# Designing a nanobody against an SprT-like protein

The target is an SprT-like family protein from Pseudomonadota.

Target sequence: MKKKKIVKDSYIVRTKKRILRDTIETEKKYTTNFKDIRNYFKIFNKSLFNNKLNPFNDVMIKRIVRGSGQCVEYISYRKGTNKFVLEMMPKYKNKMEFLNTLSHEMVHLWQQTIKKDTGNHNKLFFSFRNKFKRLNLKLSY

Starting nanobody, numbered sequentially like the target: QVQLQESGGGLVQAGGSLRLSCAASGNTYNIGEMGWYRQAPGKEREFVAAINPLEWTFYADSVKGRFTISRDNAKNTVYLQMNSLKPEDTAVYYCASGFGLYWGQGTQVTVSS

Structure prediction before any mutation:
Amino acid sequence: MKKKKIVKDSYIVRTKKRILRDTIETEKKYTTNFKDIRNYFKIFNKSLFNNKLNPFNDVMIKRIVRGSGQCVEYISYRKGTNKFVLEMMPKYKNKMEFLNTLSHEMVHLWQQTIKKDTGNHNKLFFSFRNKFKRLNLKLSY
Amino acid sequence: QVQLQESGGGLVQAGGSLRLSCAASGNTYNIGEMGWYRQAPGKEREFVAAINPLEWTFYADSVKGRFTISRDNAKNTVYLQMNSLKPEDTAVYYCASGFGLYWGQGTQVTVSS
């Protein structure tokens, strides 16, 4: 990595500015699309997870009975290899809700794949709260 | 209600290349991950490669660096470019979706020494 600290700090500042710009329309409904999921996953992986988060195996845009998004674990009995699927709603109240939801589900992916934790809304999950605030993101239940 | 149709299989000499295609039809509006599995005679079907709607790719260790998966979302079609083929790659190659929820009929790939 080049000047690790200087580049990281400037990236966080630029990322926060991008999020503020992208979410300025608080009353405009947002329609979920794969391009934005791909782009913001890359941005959040770098800014929140130091690029260490493995990709979701699949991504689905579908109506969700409870909540606004899910990180679903599929257990593979044959090889013991689990698969992780991101589920996102087709629409959100605004783009900020979409971004908060996506980043929220990425913390669950981190819990389950890197920390090998239960994926609950526990102390480990909320350890990301300060990192979220630095980017103008909200981490909640 | 998804139909998967493979094409591009055949006979090729070791070191050669083949490109497989898999076209999805039917109820494809929310088709997700698509990929390839293979089965040699007397062996279990094994994972080869997969690609999801974000164009993220996944490969079995045995094919990394030699095979490349890609997709054309407008055509609901997935491609497997197979380079530096070995006799060990000889198998029936199956297109699959949904981690094996839907399967094609398979296409034979035979690599001669």

Every structure and binding outcome here is a computational prediction, and none comes from an assay.

1. The first mutant combines Glu33→Met in CDR1 with Pro53→Ala in CDR2. Predicted direction of binding: sharply downward. In the starting nanobody, Glu33 rests against target Asp58 and makes a backbone hydrogen bond to it, while Pro53 meets target Phe34. The mutant cannot be placed reliably on the target, so its contacts offer no explanation.

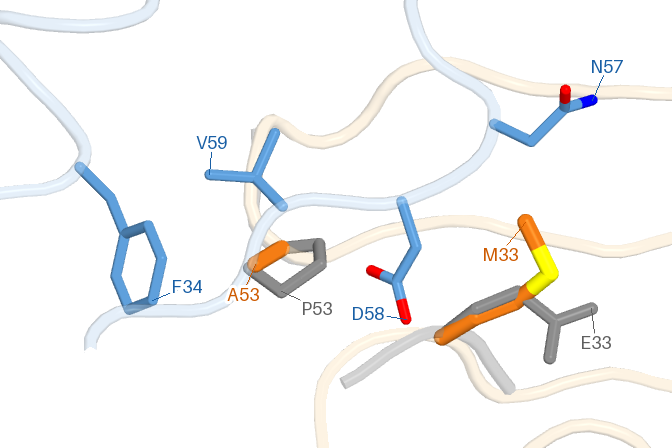
Glu33→Met and Pro53→Ala near target Phe34 and Asp58, with old side chains gray, new ones orange and target residues blue. These views use one predicted model apiece and draw its polar contacts as dashes; the description keeps to bonds found in a majority of the models.

2. As I read the prediction, Gly32→Tyr in CDR1 with Phe58→Gln in CDR2 is a loss for binding. Gly32 only grazes target Asp58, whereas tyrosine reaches target Phe34, Val59 and Met60 and hydrogen-bonds to the Ile61 backbone. However, Phe58 lies against target Pro55 and Asn57, and glutamine merely brushes Asn57 and Lys83. Losing the aromatic ring may cost more than the tyrosine adds.

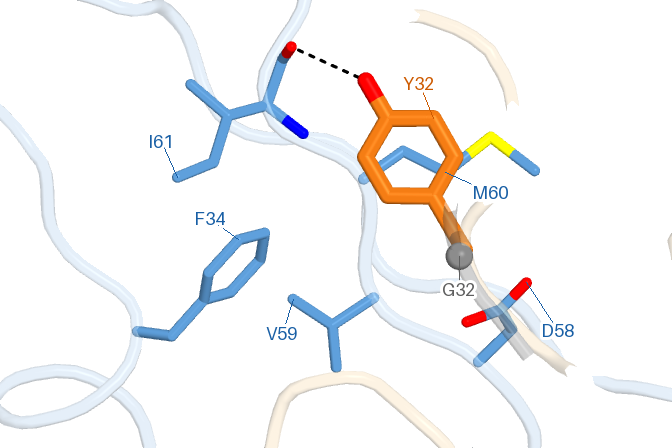
Gly32→Tyr with target Phe34, Val59, Met60 and Ile61.

3. Predicted binding after Tyr29→Asp in CDR1 and Gly98→Arg in CDR3: improved. Position 29 has no lasting contact before or after. Arg98, unlike glycine, reaches target Asp58, Met60 and Tyr74, though only lightly. A positive charge near Asp58 could help, but such faint contacts explain little. Both substitutions are carried forward.

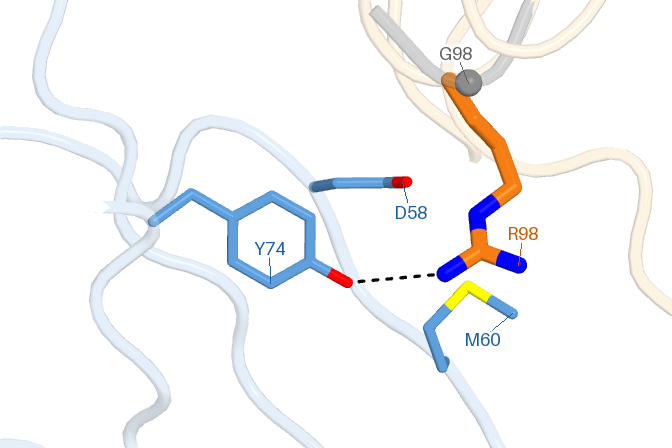
Gly98→Arg with target Asp58, Met60 and Tyr74.

4. With Glu33→Gln and Leu54→Met in place, modelled binding is weaker than for the best design so far. Gln33 keeps the contacts with target Asp58. In CDR2, Met54 covers the same target residues as leucine (Phe34, Ile37, Arg38 and Val59) but lacks its backbone hydrogen bond to Arg38. Binder Phe58 also leaves target Pro55. Flexible methionine may seat this loop less well.

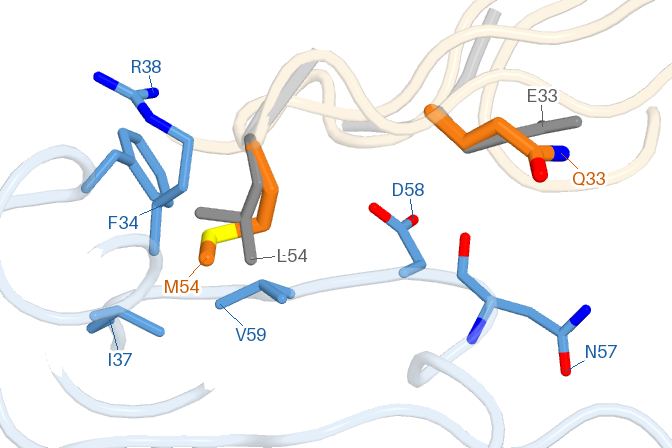
Leu54→Met and Glu33→Gln with target Phe34, Ile37, Arg38, Asp58 and Val59.

5. For Phe58→Glu with Arg98→Phe, the predicted direction is steeply downward. The pair removes the ring lying on target Pro55 and Asn57, along with arginine's light contacts around target Met60. No dependable complex emerges. Both mutants with a polar residue at binder position 58 fare worse, suggesting that the ring matters, although each has a second substitution.

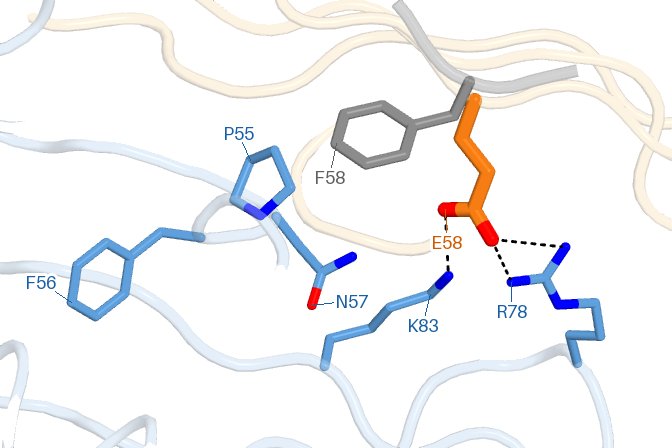
Phe58→Glu with target Pro55, Asn57 and Lys83.

6. I read Glu33→Ala with Pro53→Arg as a predicted gain for binding. Ala33 retains the packing and backbone hydrogen bond with target Asp58, and Arg53 meets target Phe34 as proline does. Binder Arg98 now settles against target Met60, though near the like-charged Lys62. Binder Trp56 loses target Phe56, and binder Phe99 loses target Val85. Removing a negative charge beside Asp58 may contribute, but cannot be the whole story, since the Met33 and Gln33 mutants remove it too. Both substitutions are kept.

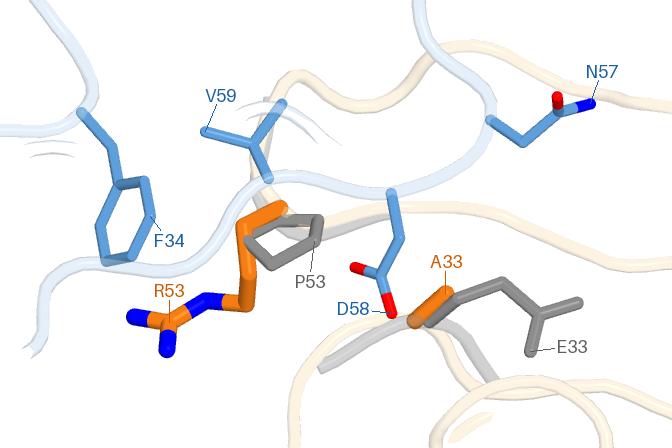
Pro53→Arg and Glu33→Ala with target Phe34 and Asp58.

7. Expected binding after Ala33→His and Arg53→Ile: greatly reduced. His33 keeps the contacts with target Asp58. Ile53 stays on target Phe34 and adds Val59 and a backbone hydrogen bond to Asp58, while binder Asn52 and Trp56 also gain contacts. But binder Leu54 loses target Ile37 and Arg38, and Arg98 loses target Met60. The new contacts appear to be a poor trade for those lost.

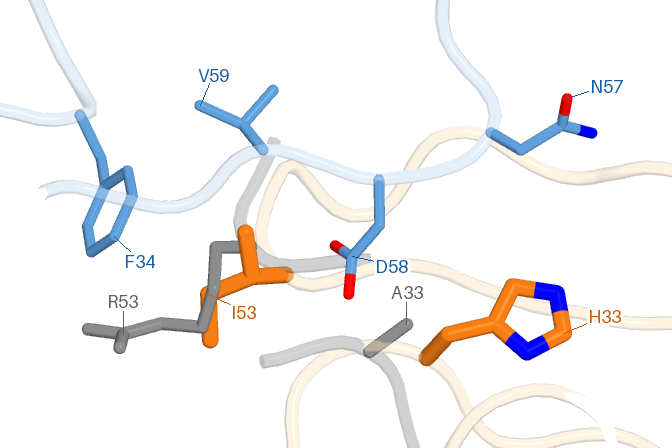
Arg53→Ile and Ala33→His with target Phe34, Asp58 and Val59.

8. With Trp56→Phe and Thr57→Ala in CDR2, predicted binding is stronger than for the best design so far. Tryptophan lies against target Phe41 and Pro55. Phenylalanine keeps both and adds Lys42, so the smaller ring may fit better. Binder position 57 makes no lasting contact either way. Binder Asn52 gives up its hydrogen bond to the target Asn57 backbone, and Arg98 is no longer close to target Lys62, which may ease repulsion. Both substitutions are carried forward.

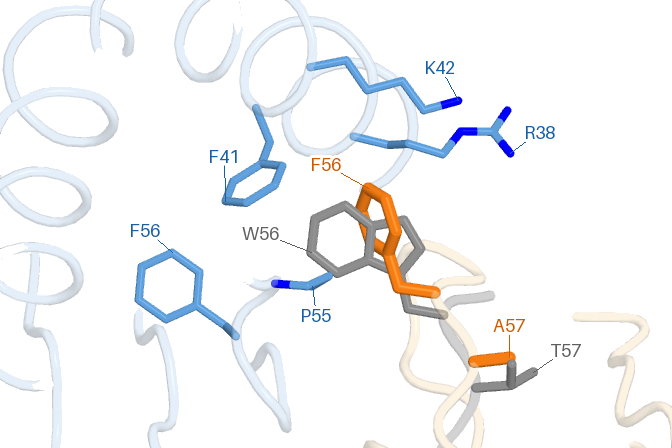
Trp56→Phe and Thr57→Ala with target Phe41, Lys42 and Pro55.

9. Asp29→Ser with Arg53→Val sends predicted binding sharply downward. Asp29, which by now grazes target Met60, gives way to a serine with no lasting contact. Val53 keeps arginine's contact with target Phe34 and adds Val59. These small differences do not explain so large a drop.

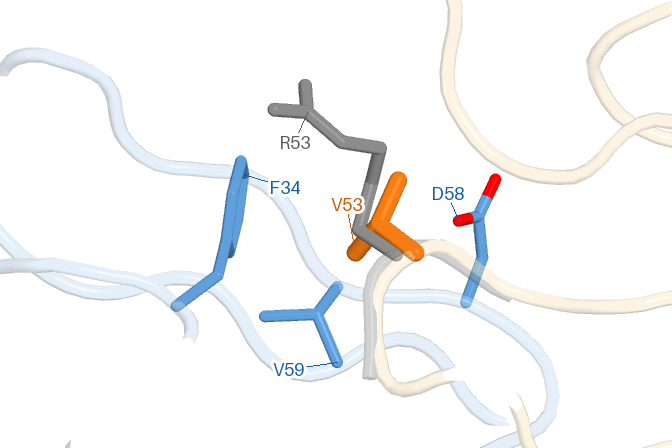
Arg53→Val with target Phe34 and Val59.

10. The way I see it, Arg53→Gln with Arg98→Ile is a large predicted loss. Gln53 still meets target Phe34, but Ile98 contacts target Lys83 instead of Met60. Its neighbor Phe99 trades target Asn57 for Tyr74 and Val85. CDR3 seems to shift, perhaps because isoleucine lacks arginine's reach, though either substitution could be responsible.

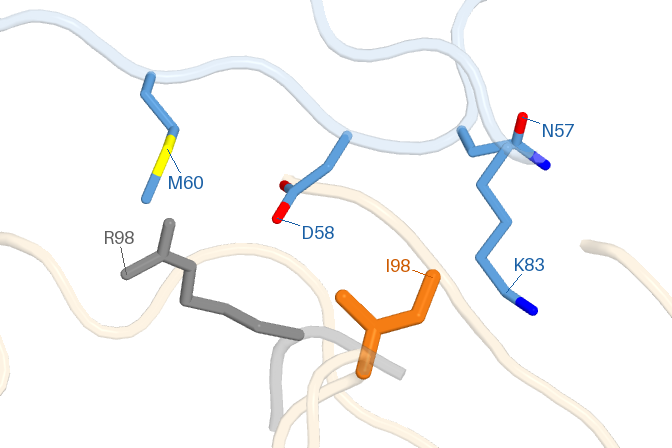
Arg98→Ile with target Met60 and Lys83.

11. Computed binding after Ala33→His and Asn52→Thr: much reduced. Ala33 sits against target Asp58, and Asn52 in CDR2 hydrogen-bonds to the backbone of target Phe56. Histidine might crowd the first site, and the shorter threonine might miss the second. The mutant's position on the target is too uncertain to check either idea.

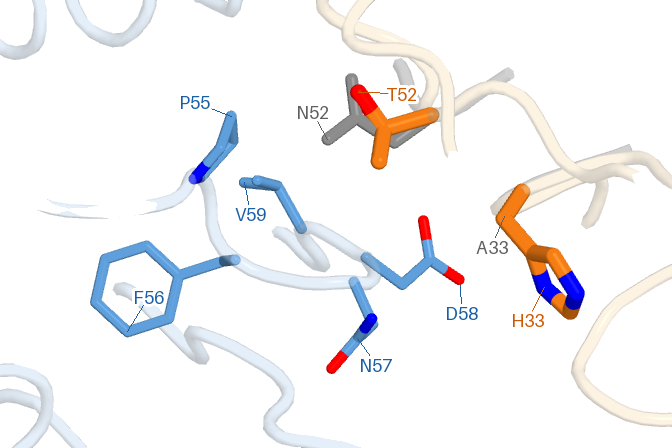
Asn52→Thr and Ala33→His with target Phe56 and Asp58.

12. With Ala33→Gly and Arg53→Thr in place, modelled binding is far weaker than for the best design so far. Gly33 keeps the backbone hydrogen bond to target Asp58 but, lacking a methyl group, no longer packs against it. Thr53 stays on target Phe34 and hydrogen-bonds to the Val59 backbone. Binder Phe99 gains target Val85, while binder Phe58 loses target Pro55. The lost packing may outweigh the additions.

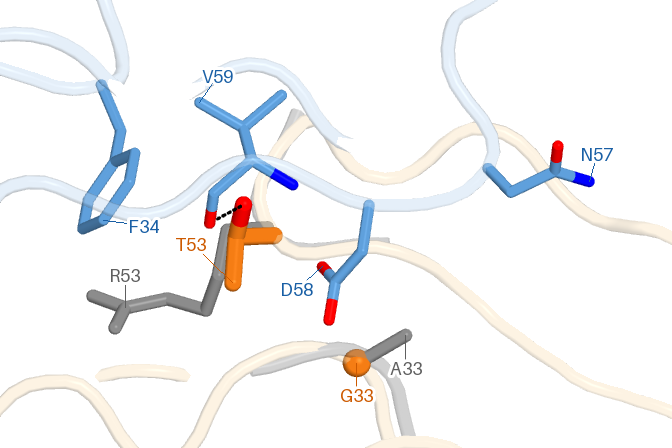
Arg53→Thr and Ala33→Gly with target Phe34, Asp58 and Val59.

13. For Arg53→Trp with Leu54→Ile, predicted binding heads steeply downward. Arg53 and Leu54 both meet target Phe34, and leucine also spans Ile37, Arg38 and Val59. A bulky ring beside a side chain that branches nearer the backbone could spoil this fit, but no trustworthy complex is available to show it.

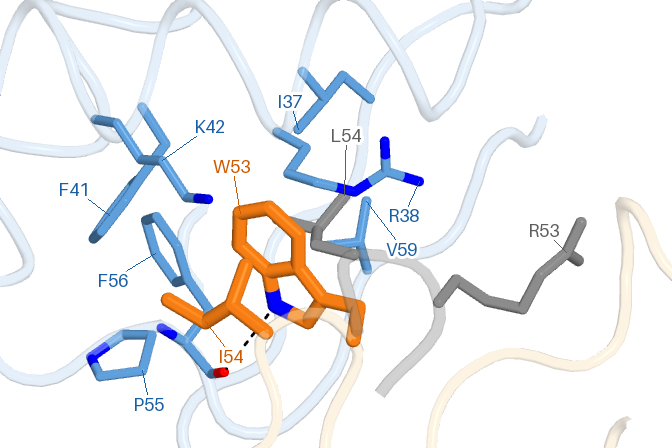
Arg53→Trp and Leu54→Ile with target Ile37, Arg38 and Val59.

14. I read Leu54→Asn with Glu55→Arg, both in CDR2, as a major predicted loss. Leu54 covers the largely nonpolar patch around target Phe34, and Glu55 forms a salt bridge with target Arg38. The mutant has no reliable placement. Plausibly, polar asparagine suits the patch poorly and the reversed charge repels Arg38.

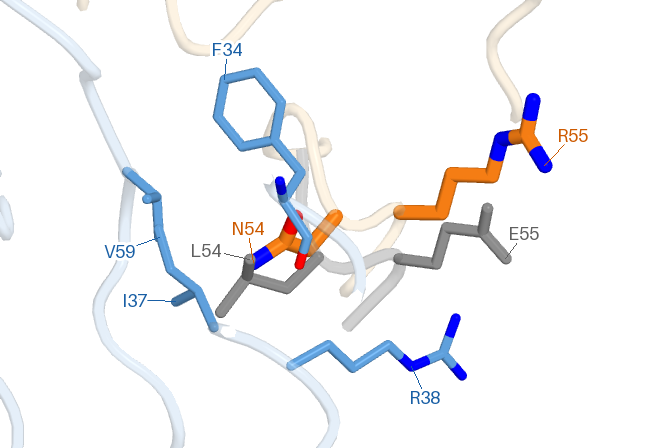
Leu54→Asn and Glu55→Arg with target Phe34, Ile37, Arg38 and Val59.

15. Expected binding after Arg53→Gly and Phe56→Pro: greatly reduced. The pair removes the side chain meeting target Phe34 and the ring lying against target Phe41, Lys42 and Pro55. The resulting complex is too uncertain to inspect. Glycine loosens a backbone and proline constrains it, so CDR2 may also change shape.

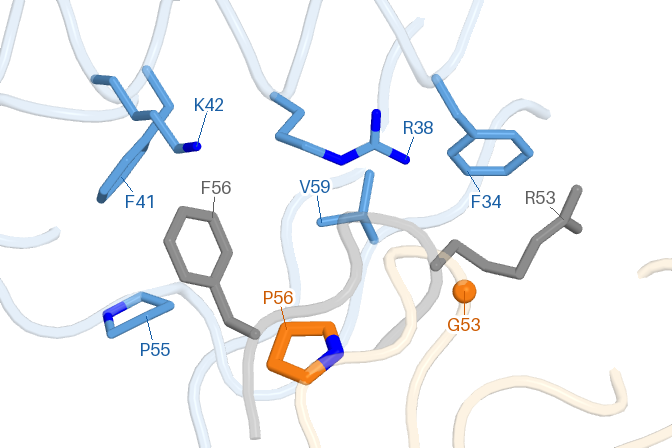
Phe56→Pro and Arg53→Gly with target Phe34, Phe41, Lys42 and Pro55.

16. With Gly32→Asp and Leu54→Pro in place, predicted binding is far weaker than for the best design so far. Where glycine grazes target Asp58 and Met60, aspartate brings a like charge close to Asp58. Pro54 keeps target Phe34, Arg38 and Val59 and has a backbone hydrogen bond to Arg38, but misses Ile37. Binder Arg53 gains contacts with Asp58, including a salt bridge, yet binder Phe58 loses target Asn57 and Arg98 loses target Met60. Repulsion and poorer packing may both contribute.

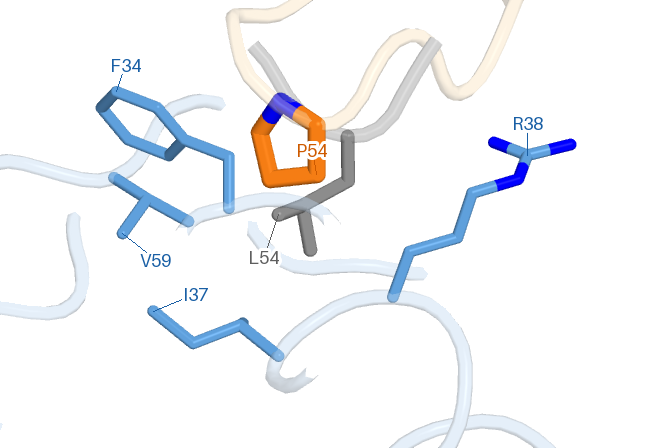
Leu54→Pro with target Phe34, Ile37, Arg38 and Val59.

The best design overall is mutant 8, which carries Tyr29→Asp, Glu33→Ala, Pro53→Arg, Trp56→Phe, Thr57→Ala and Gly98→Arg. It is predicted to bind far better than the starting nanobody, and its interface is modelled with confidence.

Final sequence: QVQLQESGGGLVQAGGSLRLSCAASGNTDNIGAMGWYRQAPGKEREFVAAINRLEFAFYADSVKGRFTISRDNAKNTVYLQMNSLKPEDTAVYYCASRFGLYWGQGTQVTVSS

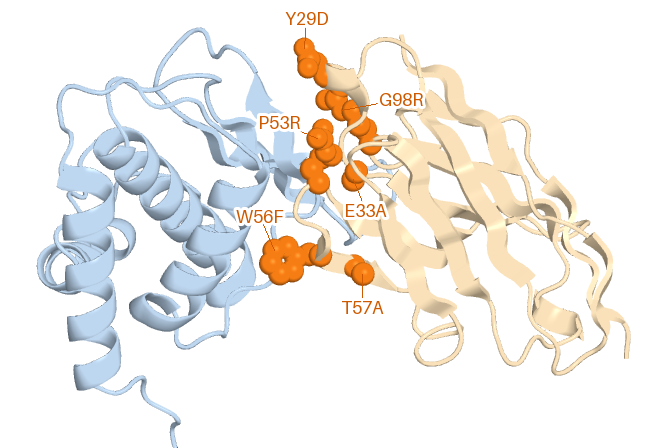
The final complex, with the target pale blue, the binder pale orange and side chains that differ from the start as orange spheres.

What does this target want from a binder? The substitutions all come in pairs, so individual preferences are inferences. In CDR2, the predictions favor leucine at 54 against target Phe34, Ile37, Arg38 and Val59, and an acidic residue at 55 paired with Arg38. They favor phenylalanine at binder 56 against target Phe41, Lys42 and Pro55, and at binder 58 against target Pro55 and Asn57. Asparagine at 52 supplies a hydrogen bond to the target backbone. Arginine at 53, beside target Phe34, is preferred for reasons the contacts leave unclear.

In the other loops, the predictions favor a small alanine at 33 against target Asp58, a long arginine at 98 reaching target Met60, and the retained Phe99 against target Asn57 and Lys83. They argue against polar replacements for binder Leu54 or Phe58, proline at binder 54 or 56, a positive charge facing target Arg38, and a negative charge beside target Asp58. Extra contacts do not improve predicted binding in the mutants that give up this existing packing.